Client: The target is the chemotaxis protein CheW from Thermoanaerobacteraceae: MSLYVIARIQDEEYALDIEKVQTIEKMMPITRVPQTESHVKGVINLRGEIIPIISLRKKLGLEEKEYDEDTRIVVLKAYDMLVGVIVDNANEVVDIPEENIDKLTFSDASDDFSKYVSKVGKIKDKVLLILDLKKLLDVRM

The starting minibinder is: NKIFDKFMAIIKEIGKELIEIADILQEDEENGTMSDEEYEELQEKLRELFKIYMPLFNIILNF

Predicted structure:
């Protein structure tokens, strides 16, 4: 069983490995960090844990939208480090069997979208872009 | 792993300072408790620690 949280940005759905997701929060006040890249919104203190917050829309080169009741912070983890990613919606969990997961190939890597995606998952009626946490957090290209 | 433990200790120490500064800045935004000069000094310190903290993600993701 390979469970994924489905995060939506505009009309696109992305999949996040549930084992990398610590929690999903509603929007809350963010302490701004000055002189950072536009996708960096700042930091929060969530119950004694420091969590840097980034905008997935801005990382994808999209315009921000006003936050609404569906907007979420998806808190991702790597060991004890946490980072929050703002998405338009994150309310669905799906099983993507490993046999339905393919590596992203040359033809799919033609735009900025692909630099944070290493795999695609297929379920009966959808193709989902599986976000790569390492790529998402380390953009030097 | 001894190297891993050292990195996690550094991450934890920097994280504590980030929280302390973030909490002070958030309090000032609500109540206006400090001068503009004091606020900017804390923001600059927050920025300096943030620039050290974020690259540590890349290090631990490769363990």
């Amino acid at each position: 069983m390979s469970l994924y949280v489905i995060a939506r940005i505009q009309d696109e759905e992305y999949a996040l490995d549930i084992e990398k997701v610590q929690t999903i929060e509603k929007m809350m006040p963010i302490t701004r960090v000055p002189q950072t890249e536009s996708h960096v919104k700042g930091v929060i203190n969530l119950r004694g844990e420091i969590i840097p917050i980034i905008s997935l829309r801005k990382k994808l080169g999209l315009e921000e939208k006003e936050y609404d009741e569906d907007t979420r912070i998806v808190v991702l983890k790597a060991y004890d480090m946490l980072v929050g990613v703002i998405v338009d919606n994150a309310n669905e969990v799906v099983d993507i069997p490993e046999e339905n997961i393919d590596k992203l190939t040359f033809s799919d890597a033609s735009d900025d979208f692909s630099k944070y995606v290493s795999k695609v998952g297929k379920i009966k009626d959808k193709v989902l872009l599986i976000l790569d946490l390492k790529k998402l957090l380390d953009v030097r290209m | 792993n001894k190297i891993f433990d050292k990195f996690m200790a550094i991450i934890k120490e920097i994280g504590k300072e980030l929280i302390e500064i973030a909490d002070i800045l958030q309090e000032d935004e609500e109540n206006g408790t400090m001068s503009d000069e004091e606020y900017e000094e804390l923001q600059e310190k927050l920025r300096e620690l943030f620039k050290i903290y974020m690259p540590l993600f890349n290090i631990i993701l490769n363990f």

All structures and outcomes here are model predictions, untested by experiment.

Does L25F/R47L make this a weaker binder of CheW?

Consultant: Yes, it is predicted to be far weaker. In the parent sequence, binder Leu25 rests on target Thr31, while binder Arg47 lies along the target's Val33–Gln35 loop and hydrogen-bonds to Gln35. Leucine cannot make that bond, but the variant has no reliable placement, and either replacement could be responsible.

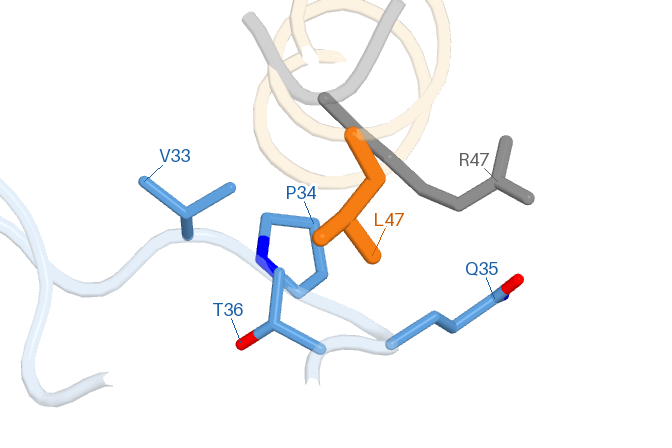
R47L beside target Val33 through Thr36, with the old side chain gray, the new one orange and target residues blue. Only one of the repeated predictions is pictured each time, with dashes for its possible hydrogen bonds; only those that persist from model to model count as bonds in the text.

Client: Is the I19A/R47W/Y53M variant stronger or weaker than the parent sequence?

Consultant: Much weaker in the model, with no convincing binding mode. The parent's Ile19 and Tyr53 both touch target Ile50. Alanine and methionine may cover that hydrophobic patch poorly, while tryptophan brings a bulky ring to the target's Gln35 loop.

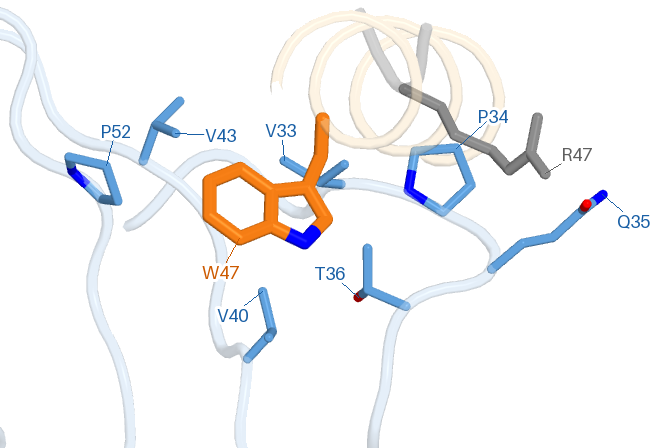
R47W near target Val33, Pro34, Gln35 and Thr36.

Client: Compared with the parent sequence, does Y53L/N58K improve binding?

Consultant: No, predicted binding declines sharply, and the pose becomes uncertain. Binder Tyr53 spans target Ile50, Pro52 and Met81, a reach leucine may lack. Binder Asn58 only grazes target Leu137, Asp138 and Arg140, so lysine's effect there is unclear.

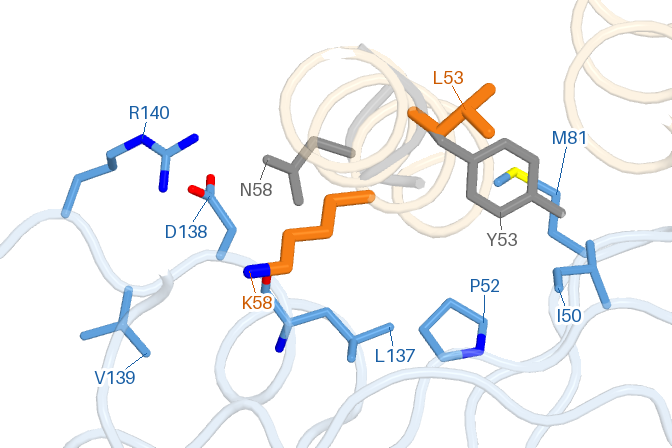
Y53L and N58K with target Ile50, Pro52, Met81 and Leu137 through Arg140.

Client: True or false: with I19L/L46I/N58H, the binder no longer binds as well as the parent sequence.

Consultant: True, it is expected to bind far less well. The parent's Ile19 meets target Asn45, Glu49 and Ile50, and its Leu46 meets target Val33. Both replacements there are conservative, and without a dependable complex the contacts do not explain the loss.

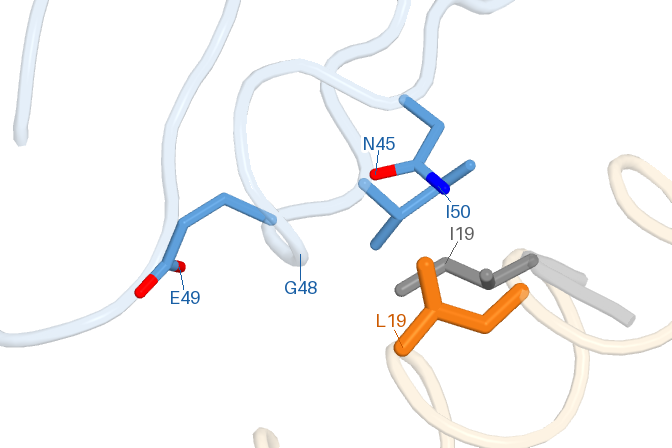
I19L beside target Asn45, Gly48, Glu49 and Ile50.

Client: Does Q43I/R47Y/F63V weaken binding?

Consultant: Yes, greatly, according to the model, which settles on no arrangement. Binder Gln43 and Arg47 normally touch target Pro34, and binder Phe63 touches target Tyr79. Losing arginine's hydrogen bond or the terminal aromatic contact could each contribute.

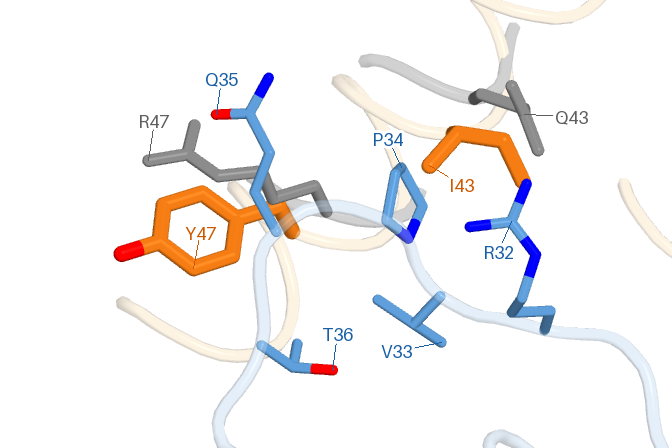
Q43I and R47Y along target Arg32 through Thr36.

Client: Is I60V/L61S stronger or weaker than the parent sequence?

Consultant: Far weaker by prediction, with no trustworthy pose. Binder Ile60 and Leu61 share target Ala78, and Leu61 also reaches target Leu133, Lys134 and Leu137. Shortening both and making one polar probably sacrifices hydrophobic packing.

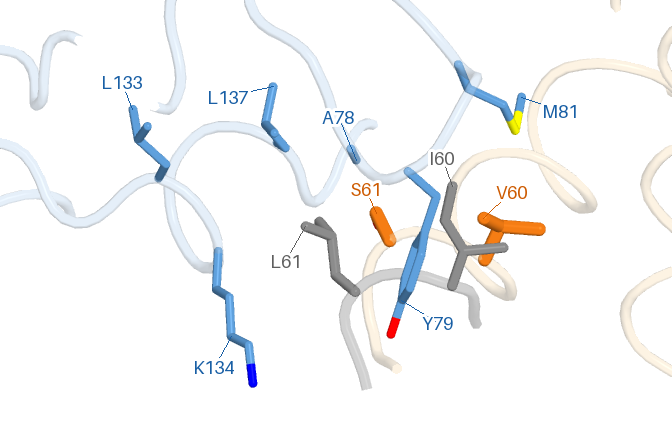
I60V and L61S near target Ala78, Tyr79, Met81, Leu133, Lys134 and Leu137.

Client: Does the D23S/I60W version improve on the parent sequence?

Consultant: No, computed binding falls steeply, and its position is unresolved. Serine may be too short to keep binder Asp23's hydrogen bond to target Asn45. Tryptophan may crowd target Ala78, Tyr79 and Met81, where binder Ile60 sits.

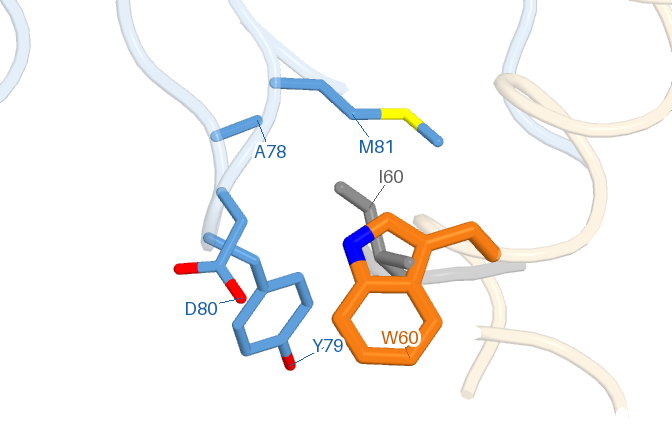
I60W beside target Ala78 through Met81.

Client: True or false: Q43E/L61E binds less well than the parent sequence.

Consultant: True, much less well in the prediction, which offers no firm pose. Glutamate puts a charge where binder Leu61 meets target Leu133 and Leu137, probably costly despite target Lys134 nearby. The other new charge, beside target Pro34, may also matter.

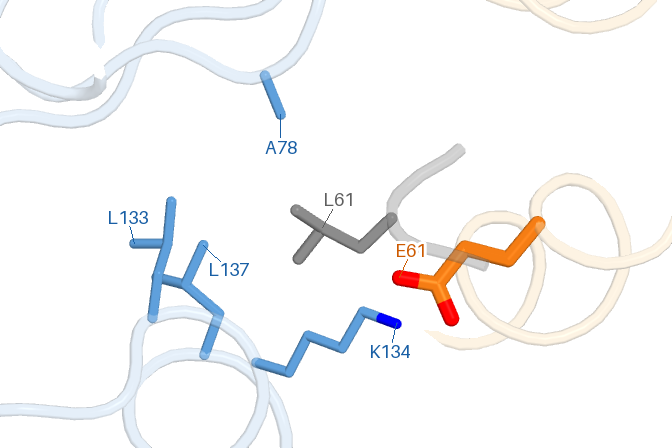
L61E among target Ala78, Leu133, Lys134 and Leu137.

Client: Does I11Y/L46I/N58H make the binder weaker?

Consultant: No, it is predicted to be stronger, and becomes the parent sequence. Binder Tyr11 and Ile46 keep the contacts with target Met81 and Val33, respectively. Binder His58 settles against target Asp138 and Val139, on a loop asparagine only brushed. Binder Met8 gains target Met81, while binder Tyr53 and Leu56 lose it.

Histidine's broader ring may help, but L46I/N58H fares badly alongside I19L, so context matters.

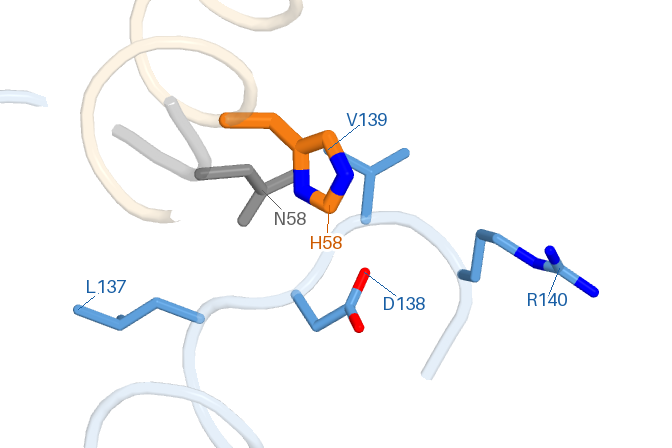
N58H beside target Leu137 through Arg140.

Client: Is E29Y/R47V/Y53E stronger or weaker than this parent sequence?

Consultant: Much weaker as modelled, with no credible placement. Glutamate substitutes a charge for binder Tyr53's ring against nonpolar target Ile50 and Pro52, and valine may fall short of target Pro34 and Gln35. Binder Glu29 has no steady contact to lose.

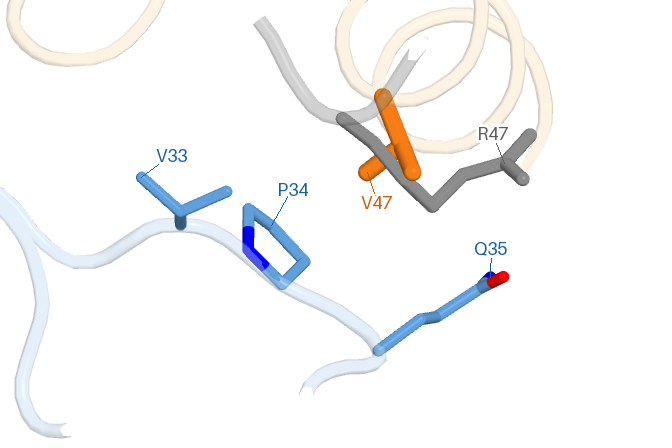
R47V beside target Val33, Pro34 and Gln35.

Client: Compared with the parent sequence, does D23N/L25M/Y53Q improve binding?

Consultant: No, predicted binding drops greatly, leaving the pose undefined. Polar glutamine may suit target Ile50 and Pro52 poorly. The other replacements alter the partners of target Asn45 and Thr31, so the cause is not isolated.

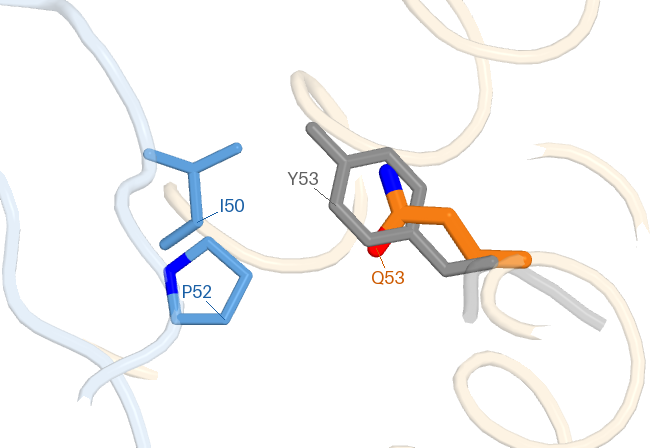
Y53Q near target Ile50 and Pro52.

Client: True or false: with Y39L/R47M/K51H, binding falls below that of the parent sequence.

Consultant: False; it is predicted to bind better, and all three replacements carry forward. Unlike the lysine before it, binder His51 hydrogen-bonds to the backbone of target Gln35 and touches target Met141, which binder Phe50 and Met54 now reach too. Binder Met47 keeps arginine's packing against target Pro34 and Gln35, suggesting that no charge is needed there. Binder position 39 still makes no steady contact.

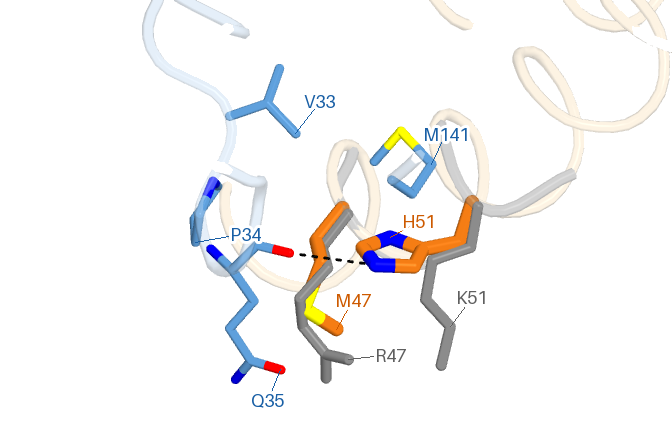
R47M and K51H with target Val33, Pro34, Gln35 and Met141.

Client: Does A22S/H51Q weaken binding?

Consultant: Yes, by a large predicted margin. Binder Ser22 adds a hydrogen bond to target Thr31, but binder Gln51 loses histidine's hold on target Gln35 and Met141. Binder Phe50 and Met54 also lose Met141. The new bond apparently cannot offset those losses.

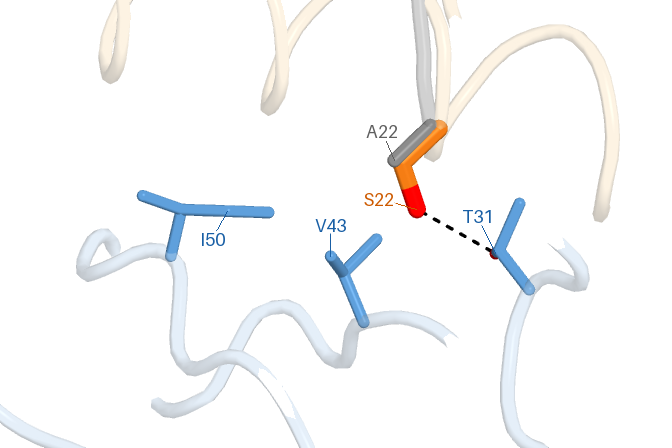
A22S near target Thr31, Val43 and Ile50.

Client: Is A22H/M47Q/L61Q stronger or weaker than the parent sequence?

Consultant: Far weaker in the model, and the binder shifts. Its His22 only skims target Thr31 and Asn45, its Gln47 leaves target Pro34 and Gln35, and its Gln61 scarcely reaches target Leu137. Histidine may be too large for alanine's space, while both glutamines remove nonpolar surface.

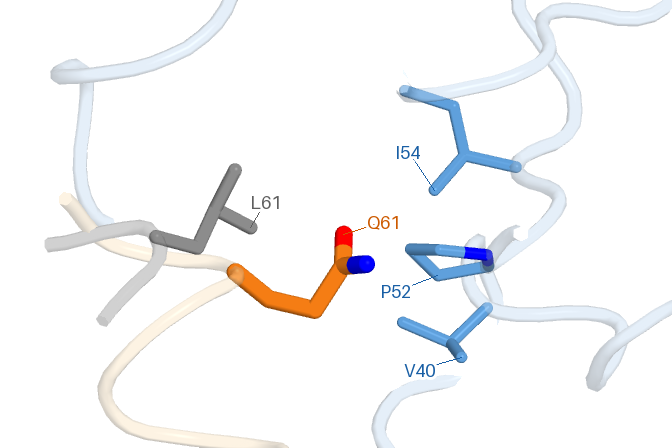
L61Q with target Val40, Pro52 and Ile54, the parent overlaid on the variant's pose.

Client: Does I3E/I19L improve on the parent sequence?

Consultant: Yes, predicted binding improves, and this becomes the parent sequence. Binder Leu19 keeps target Asn45, Gly48 and Ile50 but drops Glu49, and binder Tyr53 loses target Ile50. Binder position 3 has no steady contact either way, so contacts do not explain the gain. Both new residues generally favor helices more than isoleucine does, though the earlier I19L variant shows that this is no guarantee.

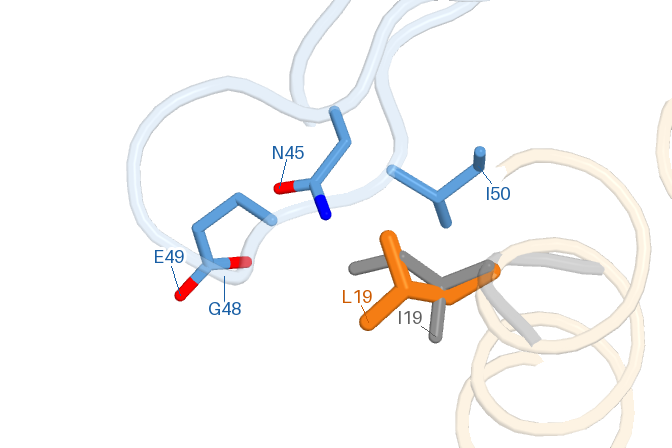
I19L with target Asn45, Gly48, Glu49 and Ile50.

Client: True or false: A22T/M47L/F57V binds less well than the parent sequence.

Consultant: True, far less well by prediction. Binder Phe57 bridges target Met81, Val83 and Leu137, whereas valine reaches only Met81. Binder Leu47 trades target Pro34 for Val33, and binder His51 loses its bond to target Gln35. These losses seem to outweigh binder Thr22's added contacts with target Val43 and Ile50.

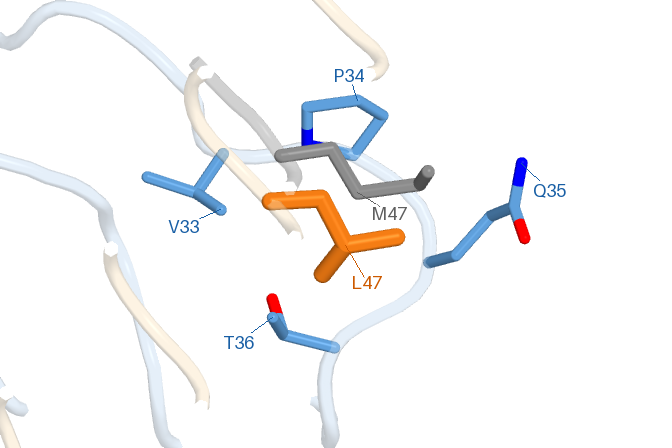
M47L along target Val33 through Thr36.

Client: Does G15M/L25T/M54G make the binder weaker?

Consultant: Yes, much weaker as computed, with no settled complex. Glycine removes binder Met54's packing against target Pro52 and Met141 and may loosen the second helix. Binder Met15 could crowd target Ile50, and binder Thr25 offers target Thr31 less surface.

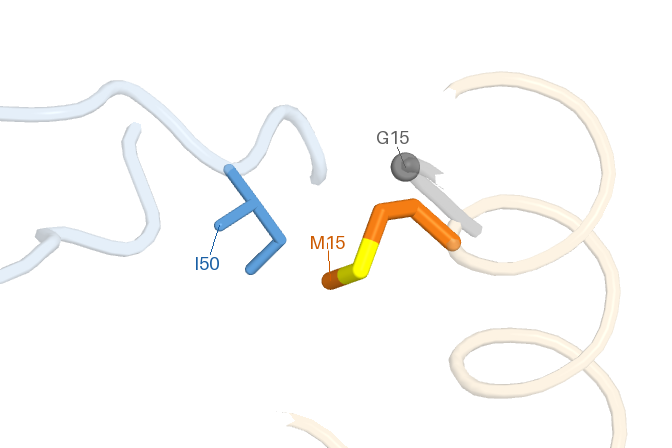
G15M beside target Ile50.

Client: Is M8W/L18I/F50Q stronger or weaker than the parent sequence?

Consultant: It is expected to be far weaker, and cannot be placed reliably. Binder Phe50 nestles among target Val33, Thr36, Val40, Val43 and Pro52, a largely hydrophobic site that glutamine probably suits poorly. The other replacements could disturb packing on target Asp80, Met81 and Ile50.

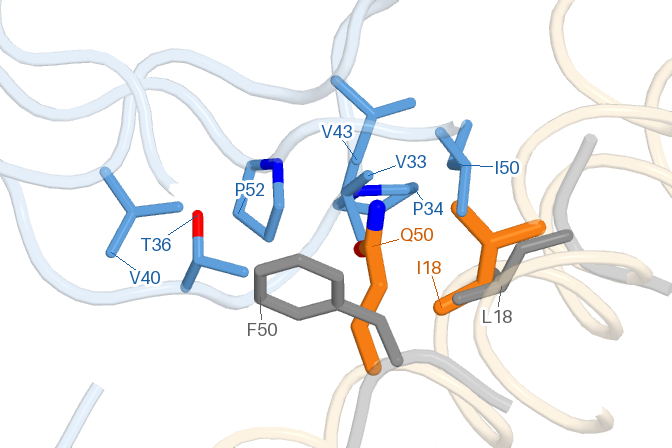
F50Q and L18I near target Val33, Thr36, Val40, Val43, Ile50 and Pro52.

Client: Compared with the parent sequence, does F4M/M47L/F50L improve binding?

Consultant: No, modelled binding declines greatly, with no clear pose. Leucine keeps binder position 50 hydrophobic, so ring size or shape may matter too. However, binder Phe4's ring against target Tyr79 is also gone, and every variant with binder Leu47 fares poorly.

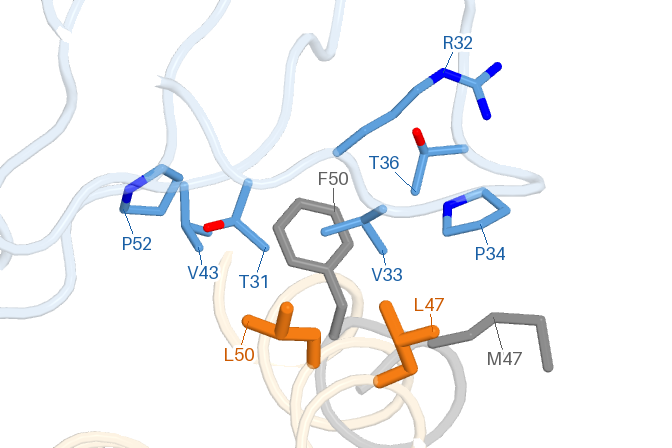
F50L and M47L near target Val33, Pro34, Thr36, Val43 and Pro52.

Client: Which design is best overall?

Consultant: The one carrying I3E/I11Y/I19L/Y39L/L46I/R47M/K51H/N58H, predicted to bind far better than the start, with a confidently modelled interface: NKEFDKFMAIYKEIGKELLEIADILQEDEENGTMSDEELEELQEKIMELFHIYMPLFHIILNF

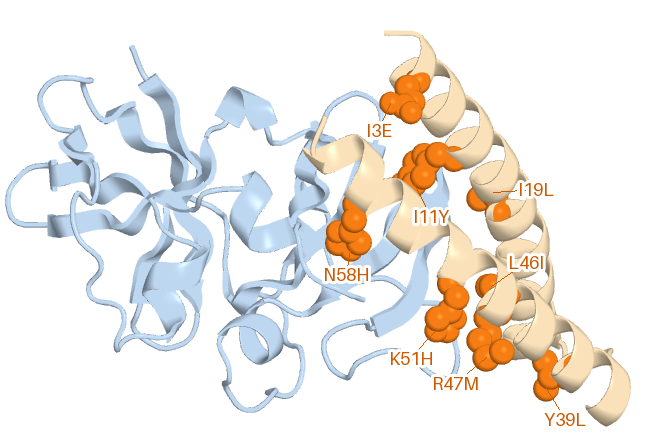
The final complex, with the target pale blue, the binder pale orange and side chains that differ from the start as orange spheres.

Client: What does CheW want from a binder?

Consultant: The predictions favor a hydrophobic face on the second helix: binder Phe50 among target Val33, Val40 and Val43; binder Tyr53 and Met54 over target Pro52; and binder Phe57, Ile60 and Leu61 across target Met81 and Leu137. Around it, they favor binder Met47 and His51 at the target's Gln35 loop, and binder His58 bonding to the backbone of target Leu137 and Val139.

On the first helix, they favor aliphatic binder residues 18 and 19 against target Ile50, a small binder Ala22 beside target Thr31, and polar links from binder Asp23 and Lys12 to target Asn45 and Asp80, respectively.

They disfavor shrinking the central aromatics or putting polar or charged side chains at binder positions 50, 53 and 61. Because the replacements come in groups, each single-position preference remains an inference.